# Reading binder swaps against a methylesterase

The target is protein-glutamate methylesterase from a Chthoniobacterales bacterium, possibly a single domain of it.

Target sequence: MKRDIVVIGAPIGGAAALAQLVRGLPRDFDAAVFVVLHTAPDTPILLADVLNAPGGIRAAAAIHGEPVRRGRVYVAIENKHLLLRAEAVNLSDGNGRVQRPSIDALFESAAESYNGRVVGVILLHAREEGRDGLRAIRRAGGRTVTHRNESMSEAPRDAETGEPLSDRHVELEQIVGQLLAYAAGQE

Starting minibinder: DRRRREFLAFLEELRREFKKRGFDELAEYVDEVERAYENGDIPFEVAVLFAIMIIAYFIEEERERRRR

Computed backbone of the complex, before any changes:
């Protein structure tokens, strides 16, 4: 099964890892990529511009209602959840009291809409958020990749059940290759 | 290069200041920027922006802690 819906979440400290990963994706990457990076409120950083590298996949701030297309990176914007609904991008306010954008919200909506086509990636760590999203992706038949590093040396597990939350727990430099393999339909 | 050395020295000072103030997690974030920059995985301008973003996060965290 080709897994062509890639969702990536990172805490604010994972910005460098996120940039390295996304800037390393080929221009013709055969998947649609969706990115949530936690930032401080009102931080004026144009993340999409930072993620663009010469010859690499194109990144842009997500636009509500636009169709999901392969070979693009959709970047969540401040104060909106980035969700996948009805094969389109949905930017939602939610209830206004939770972190927006939310990694779990993106991952869960992708799992609900695309099931086994989804690959979820967590960079740096999942201390505050990301574990519920990883679980949702795995339960829907998707795959999960977590970034092995000093902040997350062991693959995450469900705290209550001990269930694995990672299908692959690998160093950052290996993640591009893993995403290419999943997009090509490898297990 | 002089710019590279000065920036790395700044990151080291920032890391030390975060540890001194009990923000070990933010010191980890500085390590990630330094790694990516030293390895040539991100250009200087991007590394500077990410350092600024970490500082902005620190300022907001300090503000919230003082309100509790």
């Amino acid at each position: 099964m080709k897994r062509d819906i890639v969702v990536i979440g990172a805490p604010i400290g994972g910005a460098a890892a996120l940039a390295q990963l996304v800037r390393g994706l080929p221009r013709d990457f055969d998947a649609a990529v969706f990115v949530v990076l936690h930032t401080a409120p009102d931080t004026p950083i144009l993340l999409a511009d930072v993620l663009n590298a010469p010859g690499g996949i194109r990144a842009a701030a997500a636009i509500h209602g636009e169709p999901v297309r392969r070979g693009r990176v959709y970047v969540a914007i401040e104060n909106k959840h980035l969700l996948l609904r009805a094969e389109a991008v949905n930017l939602s306010d939610g209830n206004g009291r939770v972190q927006r954008p939310s990694i779990d919200a993106l991952f869960e909506s992708a799992a609900e809409s695309y099931n086994g086509r989804v690959v979820g990636v967590i960079l740096l760590h999942a201390r505050e958020e990301g574990r519920d999203g990883l679980r949702a992706i795995r339960r829907a038949g998707g795959r999960t990749v977590t970034h092995r590093n000093e902040s997350m040396s062991e693959a995450p597990r469900d705290a209550e059940t001990g269930e694995p939350l990672s299908d692959r727990h690998v160093e950052l430099e290996q993640i591009v290759g893993q995403l290419l393999a999943y997009a090509a339909g490898q297990e | 290069d002089r710019r590279r050395r000065e920036f790395l020295a700044f990151l080291e000072e920032l890391r030390r200041e975060f540890k001194k103030r009990g923000f070990d997690e933010l010191a980890e974030y500085v390590d990630e920027v330094e790694r990516a920059y030293e390895n040539g995985d991100i250009p200087f301008e991007v590394a500077v922006l990410f350092a600024i973003m970490i500082i902005a996060y620190f300022i907001e965290e300090e503000r919230e802690r003082r309100r509790r």

Every structure here, and every gain, loss or lack of change in binding, is computed rather than measured.

## p.Glu28Lys + p.Phe50Trp

What are these swaps likely to do to binding?

Prediction: Likely diminish it greatly. In the parent, the starting design, Glu28 forms a salt bridge with target Arg127, and Phe50 rests against target Ala15, Ala16, Ala19 and Val50. The mutant cannot be placed reliably. Charge reversal, added bulk or both may be responsible.

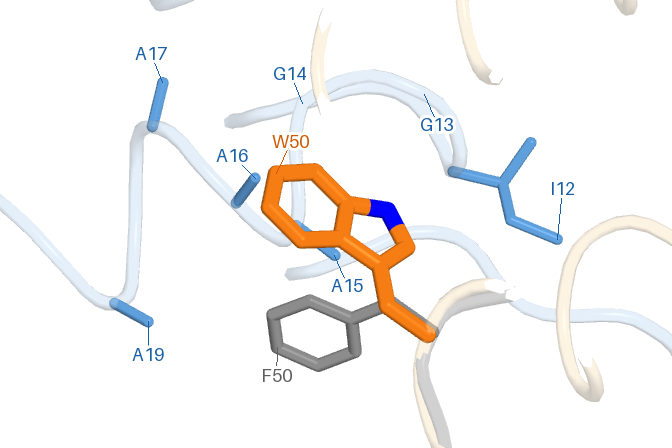
Binder p.Phe50Trp near target Ala15, Ala16 and Ala19, overlaid on the parent's pose, with the old side chain gray, the new orange and target residues blue. Here and below, any dashes link polar atoms that lie close in one sampled model; the discussion ignores those that don't recur across predictions.

## p.Ala36Arg + p.Leu49Val + p.Phe50Trp

Would this mutant be worth keeping for binding purposes?

Prediction: No, binding declines sharply. The parent's Ala36 and Leu49 only graze target Ala16 and Val50, respectively. Again no dependable pose emerges. Tryptophan may be too big for the alanine-rich target helix, though it is never tested alone.

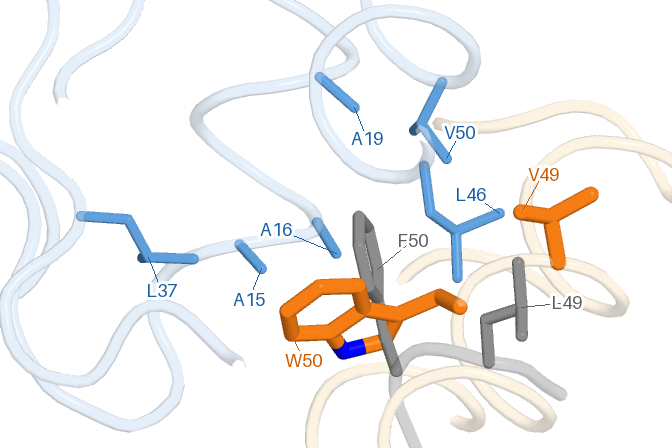
Binder p.Phe50Trp and p.Leu49Val near target Ala15, Ala19 and Val50.

## p.Glu28Asn + p.Ala36Met + p.Asp41Glu

What happens to binding if these swaps are introduced?

Prediction: Binding decreases steeply, and the pose is uncertain. Binder Asn28 lacks the charge to pair with target Arg127, and Met36 adds bulk. The parent's loop residue Asp41 hydrogen-bonds to target Gln20 but lies near the target's acidic Glu173, a mismatch glutamate would probably preserve.

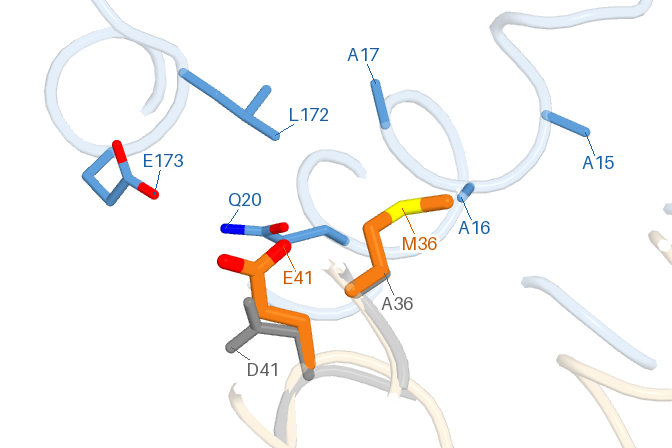
Binder p.Asp41Glu and p.Ala36Met near target Gln20 and Glu173, overlaid on the parent's pose.

## p.Glu32His + p.Val33Thr + p.Ile42Glu

How is this trio likely to affect binding?

Prediction: Likely weaken it severely. The parent's Glu32 leans on target Leu124, while Val33 and Ile42 brush target Ala16. Making those two hydrophobic residues polar could be costly, but without a trustworthy pose the cause stays open.

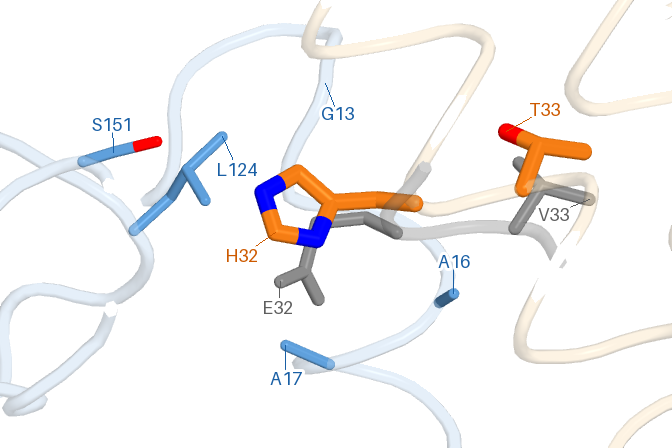
Binder p.Glu32His and p.Val33Thr near target Ala16 and Leu124.

## p.Val33Ala + p.Phe50Asp + p.Tyr57His

If adopted, would these swaps benefit binding?

Prediction: No, binding declines. Binder Asp50 keeps only target Ala15 from phenylalanine's contacts, plausibly a poor setting for a charge. Binder His57 holds target Ile12 but loses Ala40, while Ala33 still skims target Ala16. The salt bridge to target Arg127 also disappears.

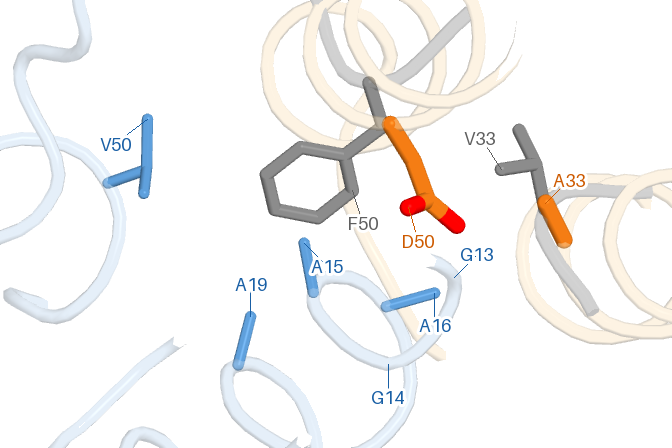
Binder p.Phe50Asp and p.Val33Ala near target Ala15, Ala16 and Val50.

## p.Glu32Asp + p.Met53Glu + p.Ala56Pro

What becomes of binding with these swaps?

Prediction: Binding falls a long way, with no credible pose. The parent's Met53 sits against target Ile12 and Thr39, where glutamate could bury a charge. Proline may disrupt the binder's third helix, and its shorter Asp32 may miss target Leu124.

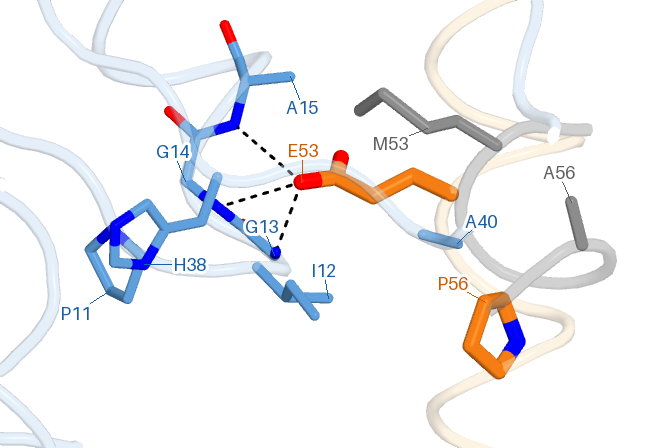
Binder p.Met53Glu and p.Ala56Pro near target Ile12, His38 and Ala40.

## p.Asp41Asn + p.Phe50Ala

What is this pair likely to do to binding?

Prediction: Likely enhance it greatly, and this mutant becomes the parent. Binder Asn41 stays against target Gln20, losing the hydrogen bond but also the like-charge pairing with target Glu173. Binder Ala50 contacts only target Ala16, while binder Ile42 settles onto target Ala16 and Ala19. Less repulsion, less crowding or both could explain the gain.

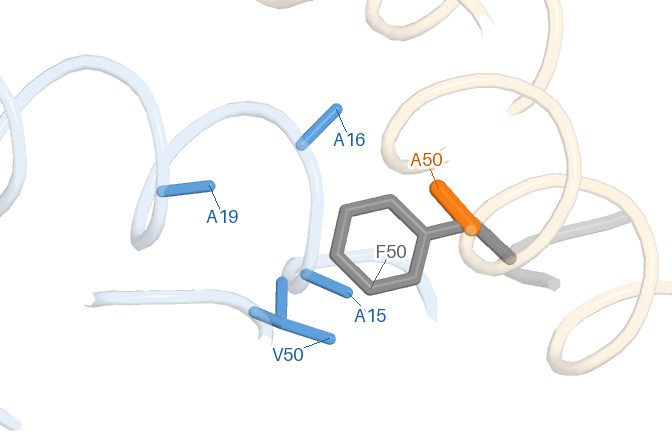
Binder p.Phe50Ala near target Ala15, Ala16, Ala19 and Val50.

## p.Tyr29Thr + p.Met53Leu

Is this pair worth keeping for binding?

Prediction: No, binding declines. The parent's Tyr29 hydrogen-bonds to target His125 and the Ile12 backbone, and touches target Gly13 and Leu124; threonine retains only Gly13. Binder Leu53 keeps target Ile45 but loses methionine's reach to Ala15, Leu37 and Thr39, perhaps because it is shorter and branched.

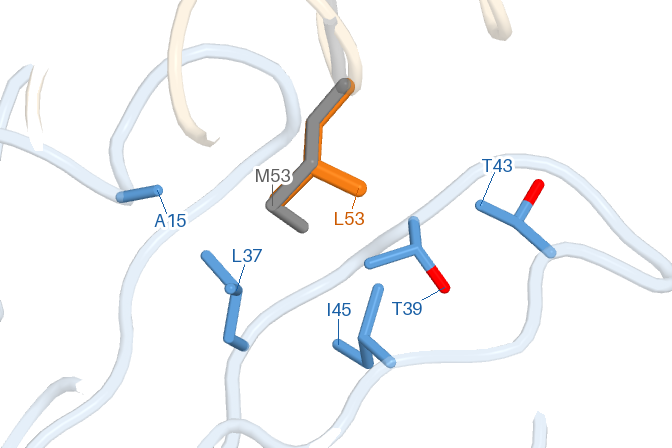
Binder p.Met53Leu near target Ala15, Leu37, Thr39 and Ile45.

## p.Tyr29Thr + p.Tyr57Val + p.Glu61Arg

What happens to binding once these are introduced?

Prediction: Binding decreases sharply. Binder Thr29 again meets only target Gly13. Binder Val57 still touches target Ile12, which the new Arg61 merely grazes, and binder Met53 loses target Thr39. Removing both tyrosines may leave too little surface against the target's loops.

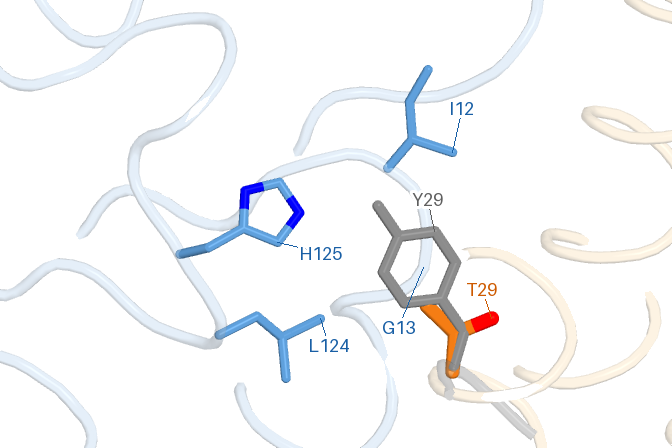
Binder p.Tyr29Thr near target Ile12, Gly13, Leu124 and His125.

## p.Pro43Thr + p.Val46Ala

What effect on binding is likely here?

Prediction: Likely a large reduction. The parent's Pro43 lies against target Arg23, whereas threonine finds no stable partner. Binder Ala46 only brushes target Val50, which valine contacted firmly. Losing proline's rigidity may also loosen the binder's loop.

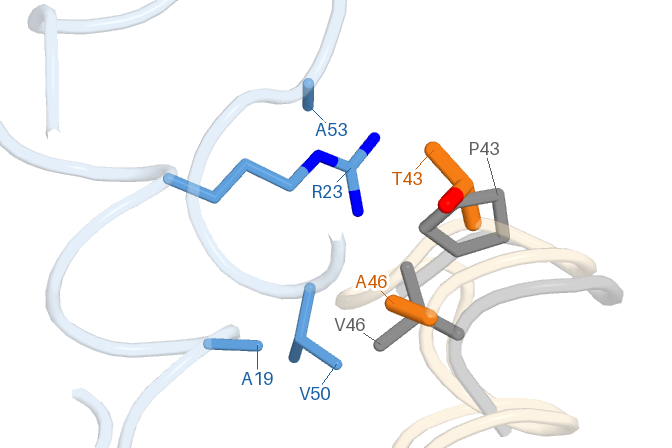
Binder p.Val46Ala and p.Pro43Thr near target Ala19, Arg23 and Val50.

## p.Tyr29Leu + p.Glu32Leu + p.Ile54Ser

Would adopting this trio pay off in binding?

Prediction: No, binding declines drastically, and the placement is unreliable. Binder Leu29 cannot make tyrosine's hydrogen bonds, and Leu32 replaces a neighbor of target Leu124. The parent's Ile54 hardly meets the target, so serine there might instead weaken the binder's core.

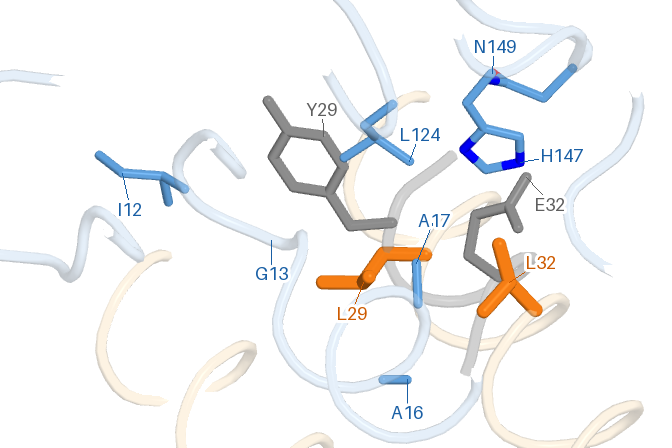
Binder p.Tyr29Leu and p.Glu32Leu near target Ile12, Gly13 and Leu124.

## p.Ala36Arg + p.Asn41Leu + p.Ala50Met

How does binding respond to these swaps?

Prediction: Binding drops heavily, with no convincing pose. The parent's Ala36, Asn41 and Ala50 face target Ala16 or Gln20. Enlarging all three may crowd that target helix, and leucine offers glutamine no polar partner.

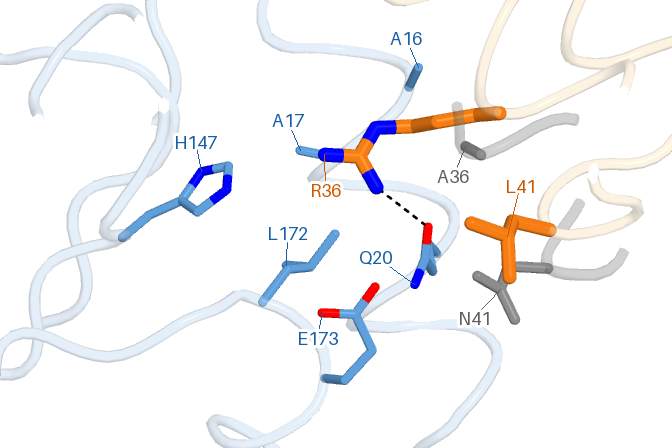
Binder p.Ala36Arg and p.Asn41Leu near target Ala16, Gln20 and Glu173.

## p.Tyr29Thr + p.Asn41Lys

What are these two likely to do to binding?

Prediction: Likely diminish it greatly. Binder Thr29 keeps only target Gly13, and Lys41 touches target Gln20 without forming a salt bridge to Glu173. Binder Met53 loses target Ala15, Leu37 and Thr39, suggesting a poorer fit beyond the swapped sites.

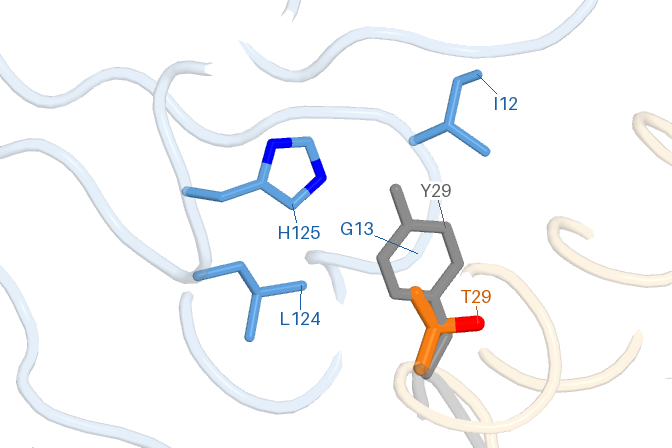
Binder p.Tyr29Thr beside target Ile12, Gly13, Leu124 and His125.

## p.Glu28Ala + p.Ala36Glu

Would these swaps be worth retaining for binding?

Prediction: No, binding declines steeply. Binder Ala28 gives up the salt bridge with target Arg127 and the hydrogen bond to target Ser151. Binder Glu36 brings negative charge near target Glu173. Lost attraction and new repulsion may both contribute.

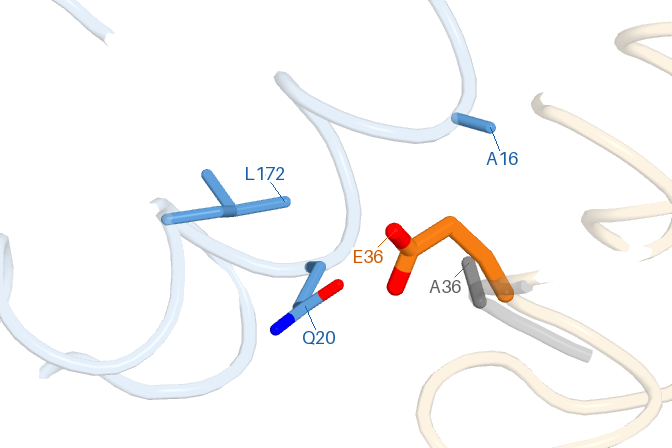
Binder p.Ala36Glu near target Ala16, Gln20 and Leu172.

## p.Tyr29Thr + p.Val46Ala + p.Ala50Leu

What happens to binding with this combination?

Prediction: Binding increases, and this mutant becomes the parent. Binder Thr29 and Ala46 make sparse contact, as before, but Leu50 reaches target Ala15 and Val50, and the pose shifts. Binder Asn41 gains a hydrogen bond to target Gln20, binder Ala36 closes on that glutamine, and binder Leu49 meets target Asp49. The smaller residues at 29 and 46, previously seen only in losing mutants, may allow this reseating around leucine; no swap earns the credit alone.

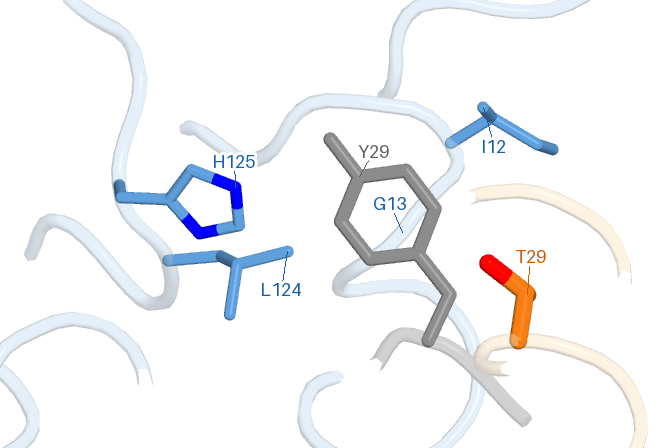
Binder p.Tyr29Thr with target Ile12, Gly13, Leu124 and His125.

## p.Ala46Val + p.Ala56Arg + p.Glu64Arg

What is this set likely to do to binding?

Prediction: Likely almost nothing, so the parent stays. Binder Val46 rests on target Arg23, and binder Arg56 reaches target Asp42 without a salt bridge. Binder Arg64 skims target Gln99. Binder Met53 loses target Thr39, possibly offsetting the additions.

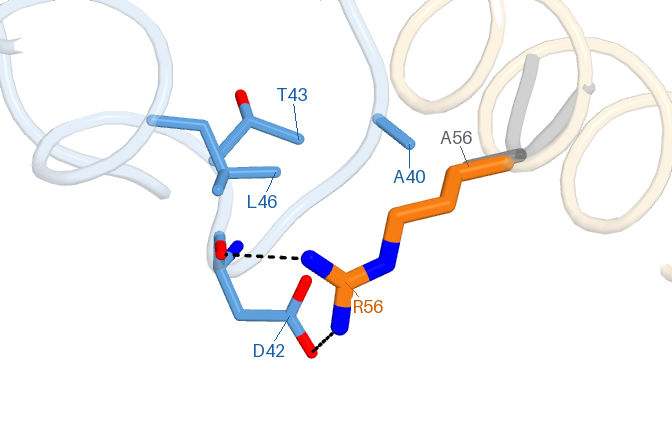
Binder p.Ala56Arg near target Ala40, Asp42, Thr43 and Leu46.

## What this target wants

The best design carries p.Tyr29Thr + p.Asp41Asn + p.Val46Ala + p.Phe50Leu. It is predicted to bind far better than the start, with a confidently modelled interface.

Final sequence: DRRRREFLAFLEELRREFKKRGFDELAETVDEVERAYENGNIPFEAAVLLAIMIIAYFIEEERERRRR

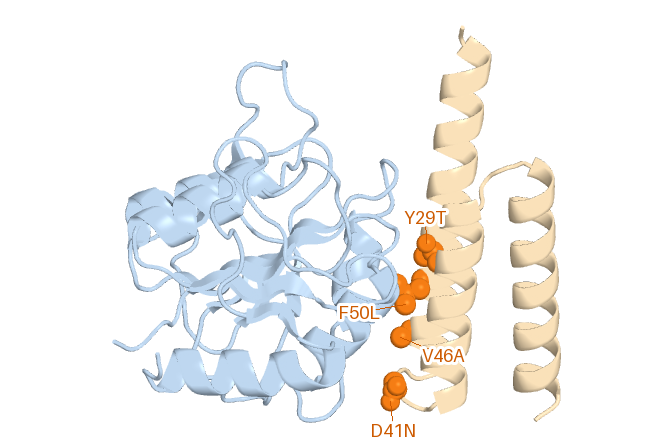
The final complex, with the target pale blue, the binder pale orange and side chains differing from the start as orange spheres.

The predictions favor moderately sized hydrophobic residues on the binder's third helix: Leu49 against target Leu46, Asp49 and Val50; Leu50 against target Ala15 and Val50; and Met53 against target Thr39, Leu46 and Leu47. Further along, binder Tyr57 covers target Ile12 and Thr39, and binder Glu60 meets target Pro41.

At target Gln20, they favor the binder's small Ala36 and neutral, polar Asn41, with its Pro43 against target Arg23. Binder Thr29, touching target Gly13, and Ala46 are favored only in combination with Leu50.

Although every mutant combines swaps, the predictions argue against tryptophan or aspartate at binder position 50, larger residues at 36, replacing Glu28 or Met53, proline within the third helix, and negative charge near target Glu173.